The starting design is an 86-residue helical minibinder that lies across several loops and neighbouring strands of its target, a phosphate propanoyltransferase from Eubacteriales Family XIII Incertae Sedis. The structures and binding effects described here are all computed, and experiments might show otherwise.

Target sequence: MATLDVNVEVSARHVHLSQEDIEKLFGAGYELKVKKEIAGGFVAEERLTITGPKRSMERVAILGPARKGTQIELAATDARSLGVDAPIRLSGDLAGTPGIKLTAENGNSVETEAGCIVAQRHVHLSEEDAAKLGVEQNQNVDLKIDTGKKRALVFGDVIVRIGGPVSVVHLDTDEGNAACTGRACVGTVIAE

Starting design: GKEELEKIAEKLLRKVVKFNGGDPGYLGHMFAKHEAEKLPLEERKIFLEALKKLAEKYKKEEDKKYALIYMIKAAQMAVKKKKAAQ

The two are predicted to dock like this:
């Protein structure tokens, strides 16, 4: 049993747009404006309202650059509120997922045919850290979080993604709230 | 030098698309950001232009094209940050 302490980051609901949907919402040739750089991309200045069968959620963040397909990442709580049956998926695995209405602040909208998911929790590991843990690509590992706030827990089903220059776990807001992480914390990856 | 940075850019692109099951956008951004931040401003600009040359070279190869969109954005932001710090 090998362990490694890694940074844990929590992401709220957000949308990745295809270039096609960017153009439907904001115009031909439009490029999202960078508000803040994040791991693997940026938060855009632009925001969306997302509308499901039960309700809407306003001022949802857009992440760029554009992706191949539009993806709406939700916590399970968000999906329930919207009335969308979003399956748990890895990023980019969108076939057969439900769509949703996206509306820009200018009033333009698009109805997606797919894209709503609850993101599968995962850990990005550098090659060095993966070797220390003795883990392989796509292996499941556990993540222990204990922030001293009486919400210590171990998440199973954390998928290993090897290759980045730094190691980090990504969780959604339901997961972060359950473990009382705040926006970020340190967790222990446990490989067996 | 320019030739060295072009070789580094191509090496990083190959690394990014080699990782089976990884997201080439995420990896492309992370690797390009990490590499560009090591460089002084003028070399960041050269690295950015090297990535743009690769994007033209590989415009019909979907995974490389996708990764390069992210790599170019990361390099652009690294240039912008260095200019703001001067």

The binder's second helix runs from Tyr26 to His34 past two glycine-rich target loops, Ile38 to Gly41 and Gly163 to Val166. Its fourth helix gathers Ile69, Tyr70 and Lys73 around target Pro65, while Phe19 on the first helix reaches target Glu127. Binder Asp23 forms a salt bridge with target Arg67. Each trial makes one change to the template, meaning the best binder so far, which at first is this design.

## Trial 1: Ile69 to Lys

Binder Ile69 rests against target Pro65. With lysine here, predicted binding is far weaker, and no reliable bound arrangement emerges. The proline ring probably needs a nonpolar neighbour, a role that a flexible, charged side chain fills poorly.

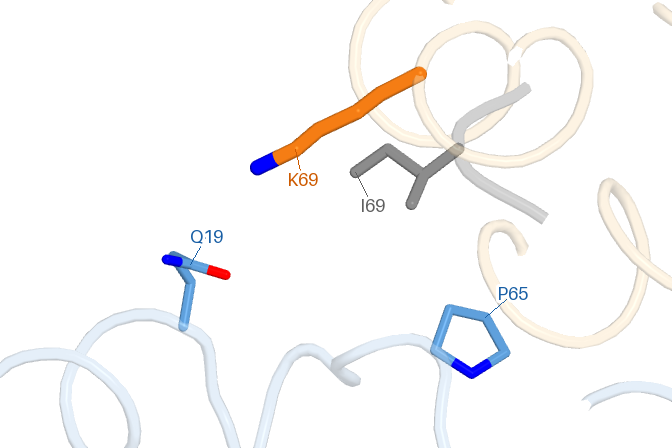
Ile69 to Lys near target Gln19 and Pro65, with the old side chain in gray, the new one in orange and target residues in blue. Only one of the repeated predictions is pictured each time, with dashes for its possible hydrogen bonds; only those that persist from model to model count as bonds in the text.

## Trial 2: Tyr70 to Leu

Binder Tyr70 lies against target Pro65 and hydrogen bonds to its backbone and to target Arg67. The leucine variant is predicted to bind far worse and cannot be placed on the target with confidence. Leucine is shorter and has neither ring nor hydroxyl, so it likely gives up both packing and polar anchoring.

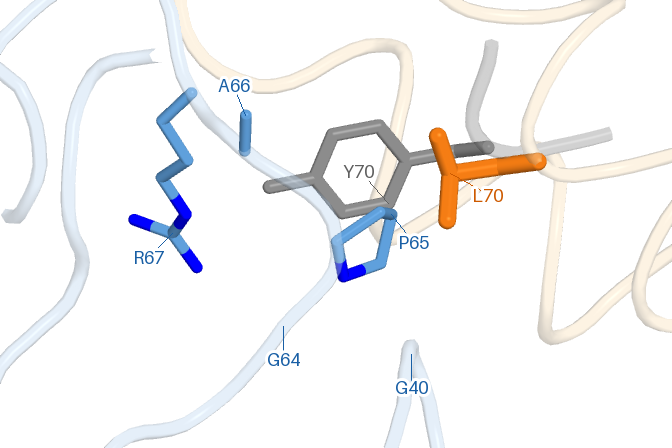
Tyr70 to Leu, with target Gly40 and the stretch from Gly64 to Arg67.

## Trial 3: Tyr70 to Met

Methionine next replaces the same tyrosine beside target Pro65 and Arg67. Predicted binding is again far weaker, with the binder's position uncertain. A longer, more pliable nonpolar chain apparently cannot stand in for the phenol either.

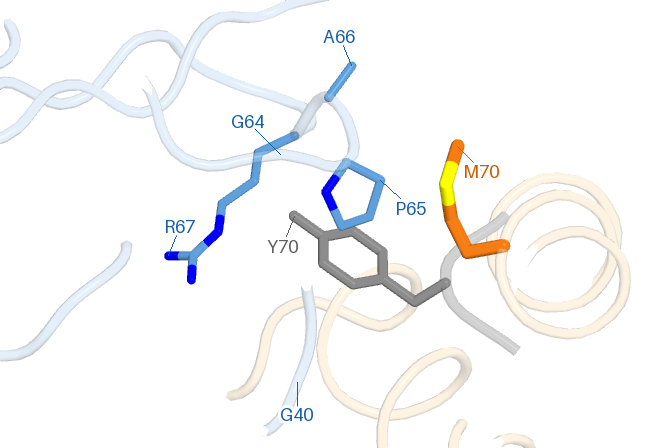
Tyr70 to Met beside target Gly40, Pro65 and Arg67.

## Trial 4: Tyr26 to Phe

Binder Tyr26 sits among target Ala39, Gly40, His124 and His170, and phenylalanine removes only its hydroxyl. This design is predicted to bind far worse and yields no dependable complex. The hydroxyl may suit the polar surroundings of the histidines, but it makes no hydrogen bond to the target in the template, so the contacts do not fully explain the loss.

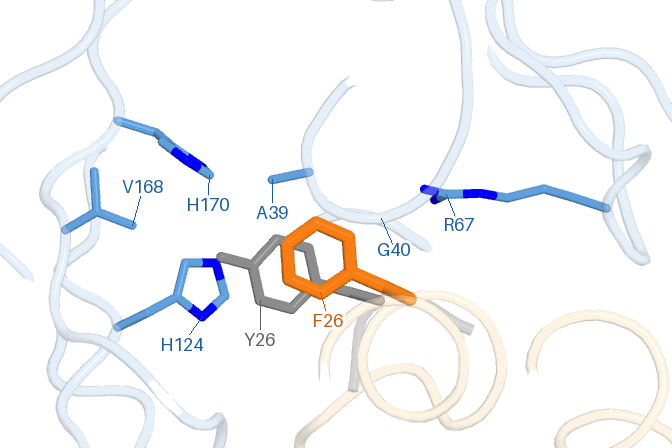
Tyr26 to Phe among target Ala39, Gly40, His124 and His170.

## Trial 5: His29 to Arg

Binder His29 lies along target Glu37, Gly40 and Gly41, hydrogen bonding to the backbone of both glycines. Arginine makes predicted binding far weaker and leaves the docking unresolved. Although it could in principle pair with the glutamate, its long chain probably fits this loop less well than a compact ring.

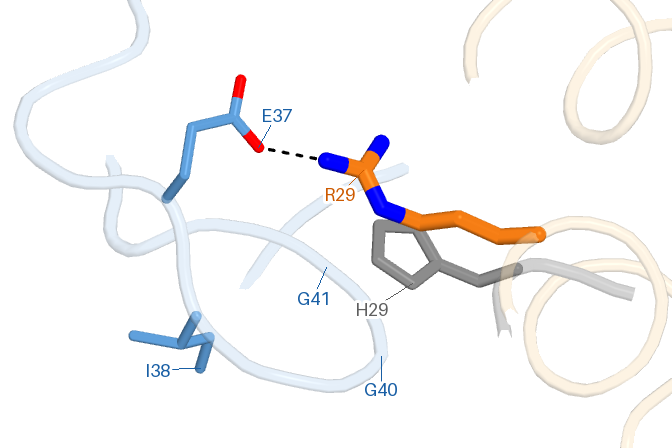
His29 to Arg, with target Glu37, Ile38, Gly40 and Gly41.

## Trial 6: Leu27 to Ala

Binder Leu27 touches target Gly163. Cut back to alanine, the design is predicted to bind far worse, with no trustworthy placement. Glycine offers only backbone to pack against, so the binder may have to supply the bulk that closes this gap.

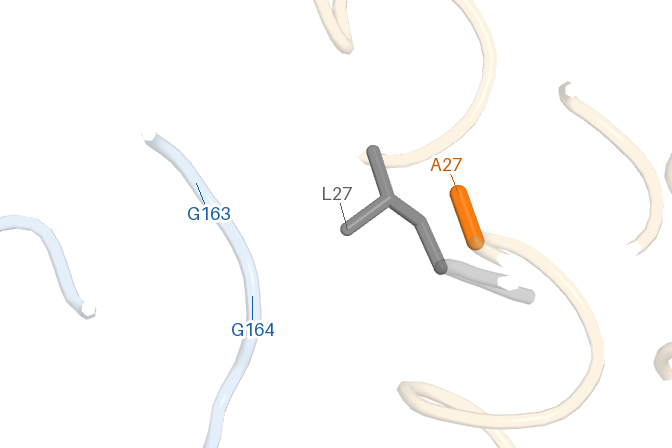
Leu27 to Ala opposite target Gly163 and Gly164.

## Trial 7: His29 to Ala

Alanine removes the ring that binder His29 lays against target Glu37, Gly40 and Gly41. Predicted binding is far weaker, and no clear binding mode remains. A methyl group can neither cover the loop nor hydrogen bond to it, which suggests that histidine contributes more than simply fitting the space.

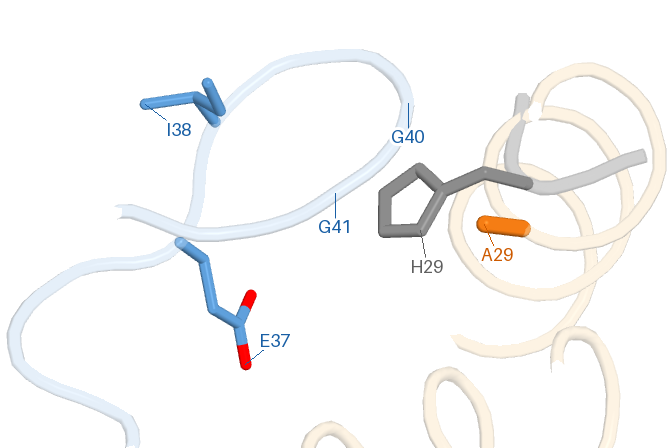
His29 to Ala beside target Glu37, Gly40 and Gly41.

## Trial 8: Leu27 to Val

Valine keeps a branched hydrocarbon where binder Leu27 meets target Gly163. It too is predicted to bind far worse, without a settled position on the target, so the starting design remains the template. Both valine and alanine are shorter than leucine, making lost reach the likeliest shared cause.

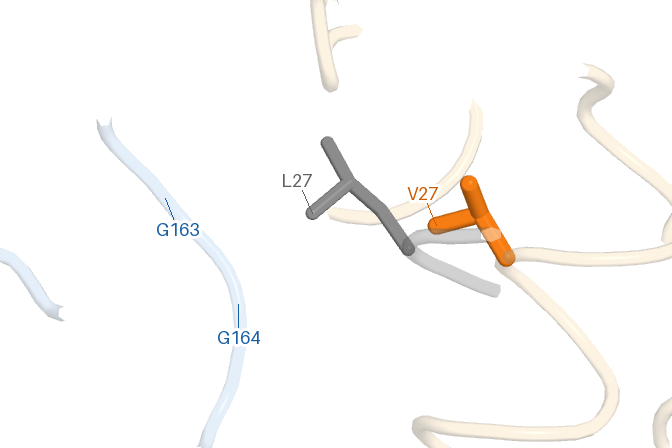
Leu27 to Val, with target Gly163 and Gly164.

## Trial 9: His29 to Tyr

Tyrosine now takes the place of binder His29 against target Glu37, Gly40 and Gly41. Predicted binding is far stronger, and this becomes the template. Tyr29 covers the same residues and keeps the backbone hydrogen bond to Gly41, trading the one to Gly40 for a bond to Glu37. Elsewhere, binder Phe19 gains contact with target Ile162. Taken with arginine and alanine, this suggests that the loop prefers an aromatic ring bearing a polar group, with tyrosine better placed to engage the glutamate.

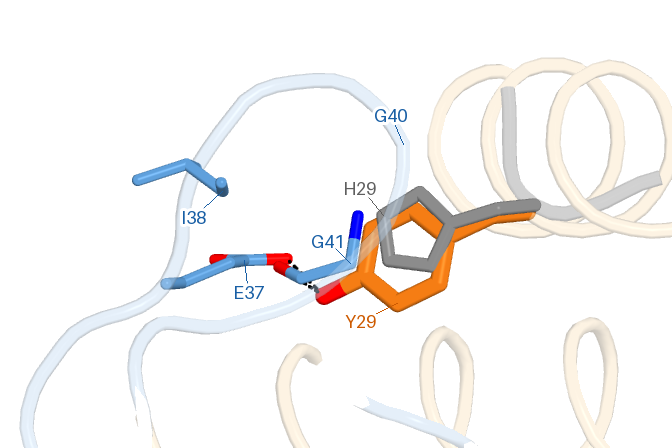
His29 to Tyr alongside target Glu37, Ile38, Gly40 and Gly41.

## Trial 10: Lys73 to Trp

Binder Lys73 leans on target Phe42 and Pro65. With tryptophan, predicted binding is about the same, and the template keeps lysine. The indole retains both neighbours and also reaches target Val34. Perhaps the cost of accommodating so large a ring offsets the added nonpolar contact.

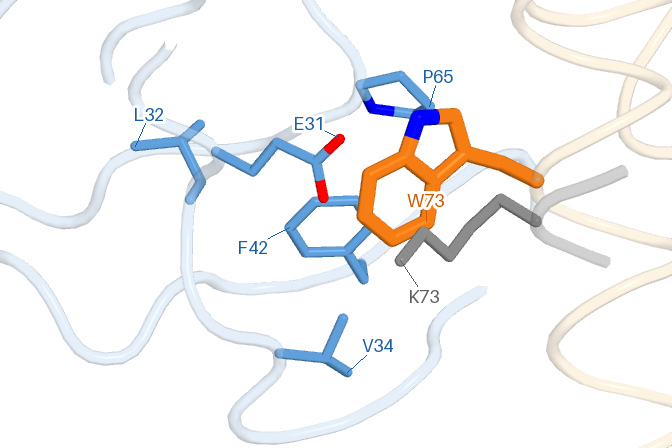
Lys73 to Trp near target Val34, Phe42 and Pro65.

## Trial 11: Phe19 to Tyr

Binder Phe19 contacts target Glu127, Ile162 and Gly163. The tyrosine variant is predicted to bind better and is carried forward. Its ring keeps those contacts while the hydroxyl hydrogen bonds to Glu127, the likely source of the gain. Other binder residues adjust too: Tyr26 forms a hydrogen bond to target His170, and Met30 loses contact with target Ala39 and Gly40.

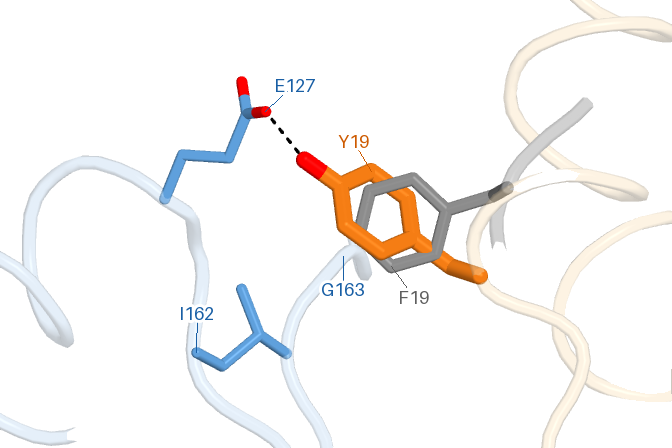
Phe19 to Tyr, with target Glu127, Ile162 and Gly163.

## Trial 12: Lys73 to Phe

On the template carrying Tyr19 and Tyr29, phenylalanine replaces the lysine next to target Phe42 and Pro65. Predicted binding is stronger, and the change is kept. Phe73 holds both neighbours and adds target Val34, Glu37 and Gly41, suggesting that a single ring fits this largely nonpolar patch better than the bulkier indole did.

Binder Tyr29 now also touches target Ile38 and Ala39 and hydrogen bonds to the Ile38 backbone. The binder's own Glu37 is no longer close to target Glu37, which may ease repulsion. Against that, binder Lys33 loses its contact with that target glutamate, and binder Tyr26 loses its hydrogen bond to target His170.

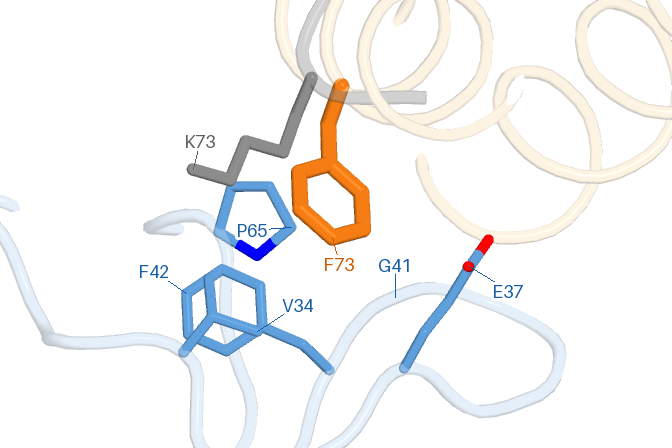
Lys73 to Phe among target Val34, Glu37, Gly41, Phe42 and Pro65.

## Trial 13: Leu39 to Met

Leu39 sits in a binder loop and has no persistent contact with the target. Methionine leaves predicted binding essentially unchanged, and the template stands. It makes no lasting contact either, as one might expect of a conservative swap outside the interface.

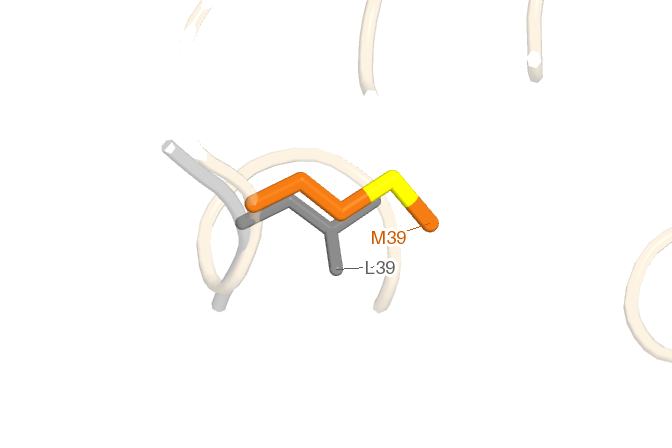
Leu39 to Met, with no target residue near enough to be shown.

## Trial 14: Phe73 to Met

Binder Phe73 spans target Val34, Glu37, Gly41, Phe42 and Pro65. With methionine the design is predicted to bind worse, so phenylalanine stays. Met73 touches only Phe42 and Pro65, and binder Tyr29 loses its hold on target Ile38 and Ala39. New contacts elsewhere, including a salt bridge from binder Lys33 to target Glu37, do not compensate. The ring probably both fills the patch and helps seat Tyr29.

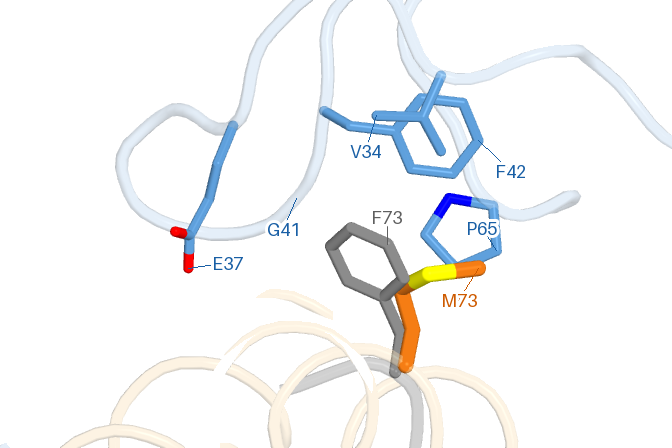
Phe73 to Met, with target Val34, Glu37, Phe42 and Pro65.

## Trial 15: Phe73 to Ile

Isoleucine replaces the same ring between target Val34, Phe42 and Pro65. Predicted binding is far weaker than the template's. Like methionine, Ile73 reaches only Phe42 and Pro65, and the binder's Lys33 salt bridge appears. Binder Tyr29 shifts its hydrogen bond from the backbone of target Ile38 to that of Gly41, and the Glu37 residues of the two chains come close again. That repulsion and isoleucine's short, branched shape may explain the larger loss.

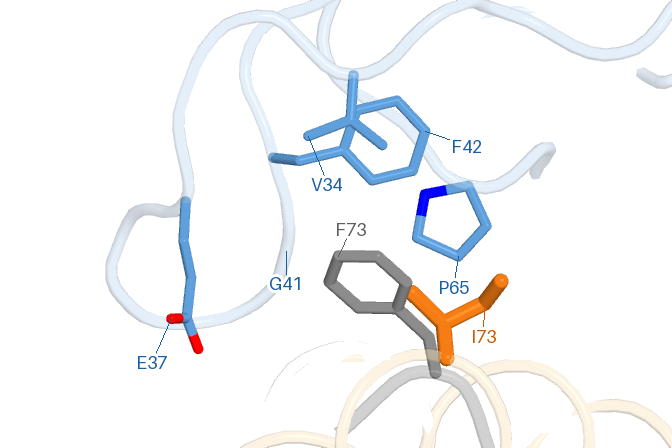
Phe73 to Ile near target Val34, Gly41, Phe42 and Pro65.

## Trial 16: Tyr70 to Leu

In the current template, binder Tyr70 contacts target Gly40, Gly64, Pro65 and Arg67 and hydrogen bonds to the Pro65 backbone. The leucine variant is predicted to bind worse and is set aside. Leu70 keeps only the packing against Pro65, while binder Tyr26 gains target Ala39 and binder Phe73 loses target Glu37. Unlike in trial 2, a defined complex survives, perhaps because the changes adopted since then together support it.

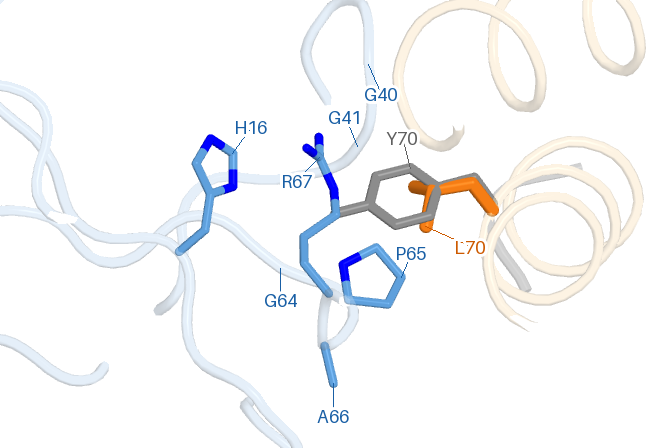
Tyr70 to Leu among target His16, Gly40, Gly64, Pro65 and Arg67.

## Trial 17: Tyr70 to Met

Methionine replaces binder Tyr70 on the same template, amid target Gly40, Gly64, Pro65 and Arg67. Predicted binding is weaker, and tyrosine is retained. Met70 reaches Pro65 and Arg67 but loses the glycine contacts and the backbone hydrogen bond. Tyrosine's advantage likely lies in its ring, its hydroxyl or both, which these substitutions cannot separate.

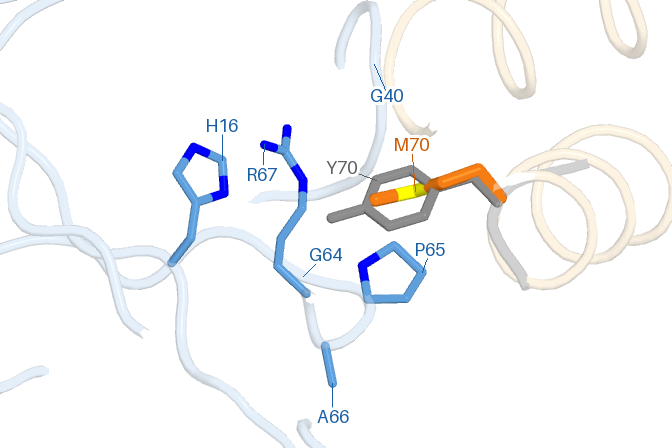
Tyr70 to Met, with target His16, Gly40, Gly64, Pro65 and Arg67.

## The resulting design and the target's preferences

The best design combines His29 to Tyr, Phe19 to Tyr and Lys73 to Phe. It is predicted to bind far better than the start, with a confidently modelled interface.

Final sequence: GKEELEKIAEKLLRKVVKYNGGDPGYLGYMFAKHEAEKLPLEERKIFLEALKKLAEKYKKEEDKKYALIYMIFAAQMAVKKKKAAQ

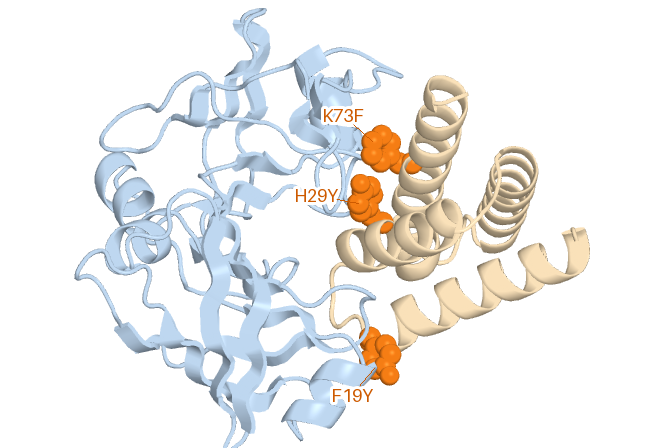
The whole final complex, with the target in pale blue, the binder in pale orange and side chains that differ from the start as orange spheres.

The predictions favor aromatic rings laid against this target's glycine- and proline-containing loops, with hydroxyls where polar partners are near. On the binder, that means tyrosine at 29 for the target stretch from Glu37 to Gly41, at 19 for target Glu127, at 70 for the backbone of target Pro65, and at 26 beside target His124 and His170. At binder position 73 they favor phenylalanine against target Val34, Phe42 and Pro65: methionine and isoleucine fall short of it, and tryptophan offers no gain over lysine.

Leucine at binder position 27 and a nonpolar residue such as isoleucine at 69 are also favored, though both are tested only in the starting design, and Leu27 is not among the final design's contacts. The predictions argue against shortening Leu27, putting lysine at 69, removing the hydroxyl of Tyr26, or exchanging the rings at 29, 70 and 73 for nonaromatic side chains.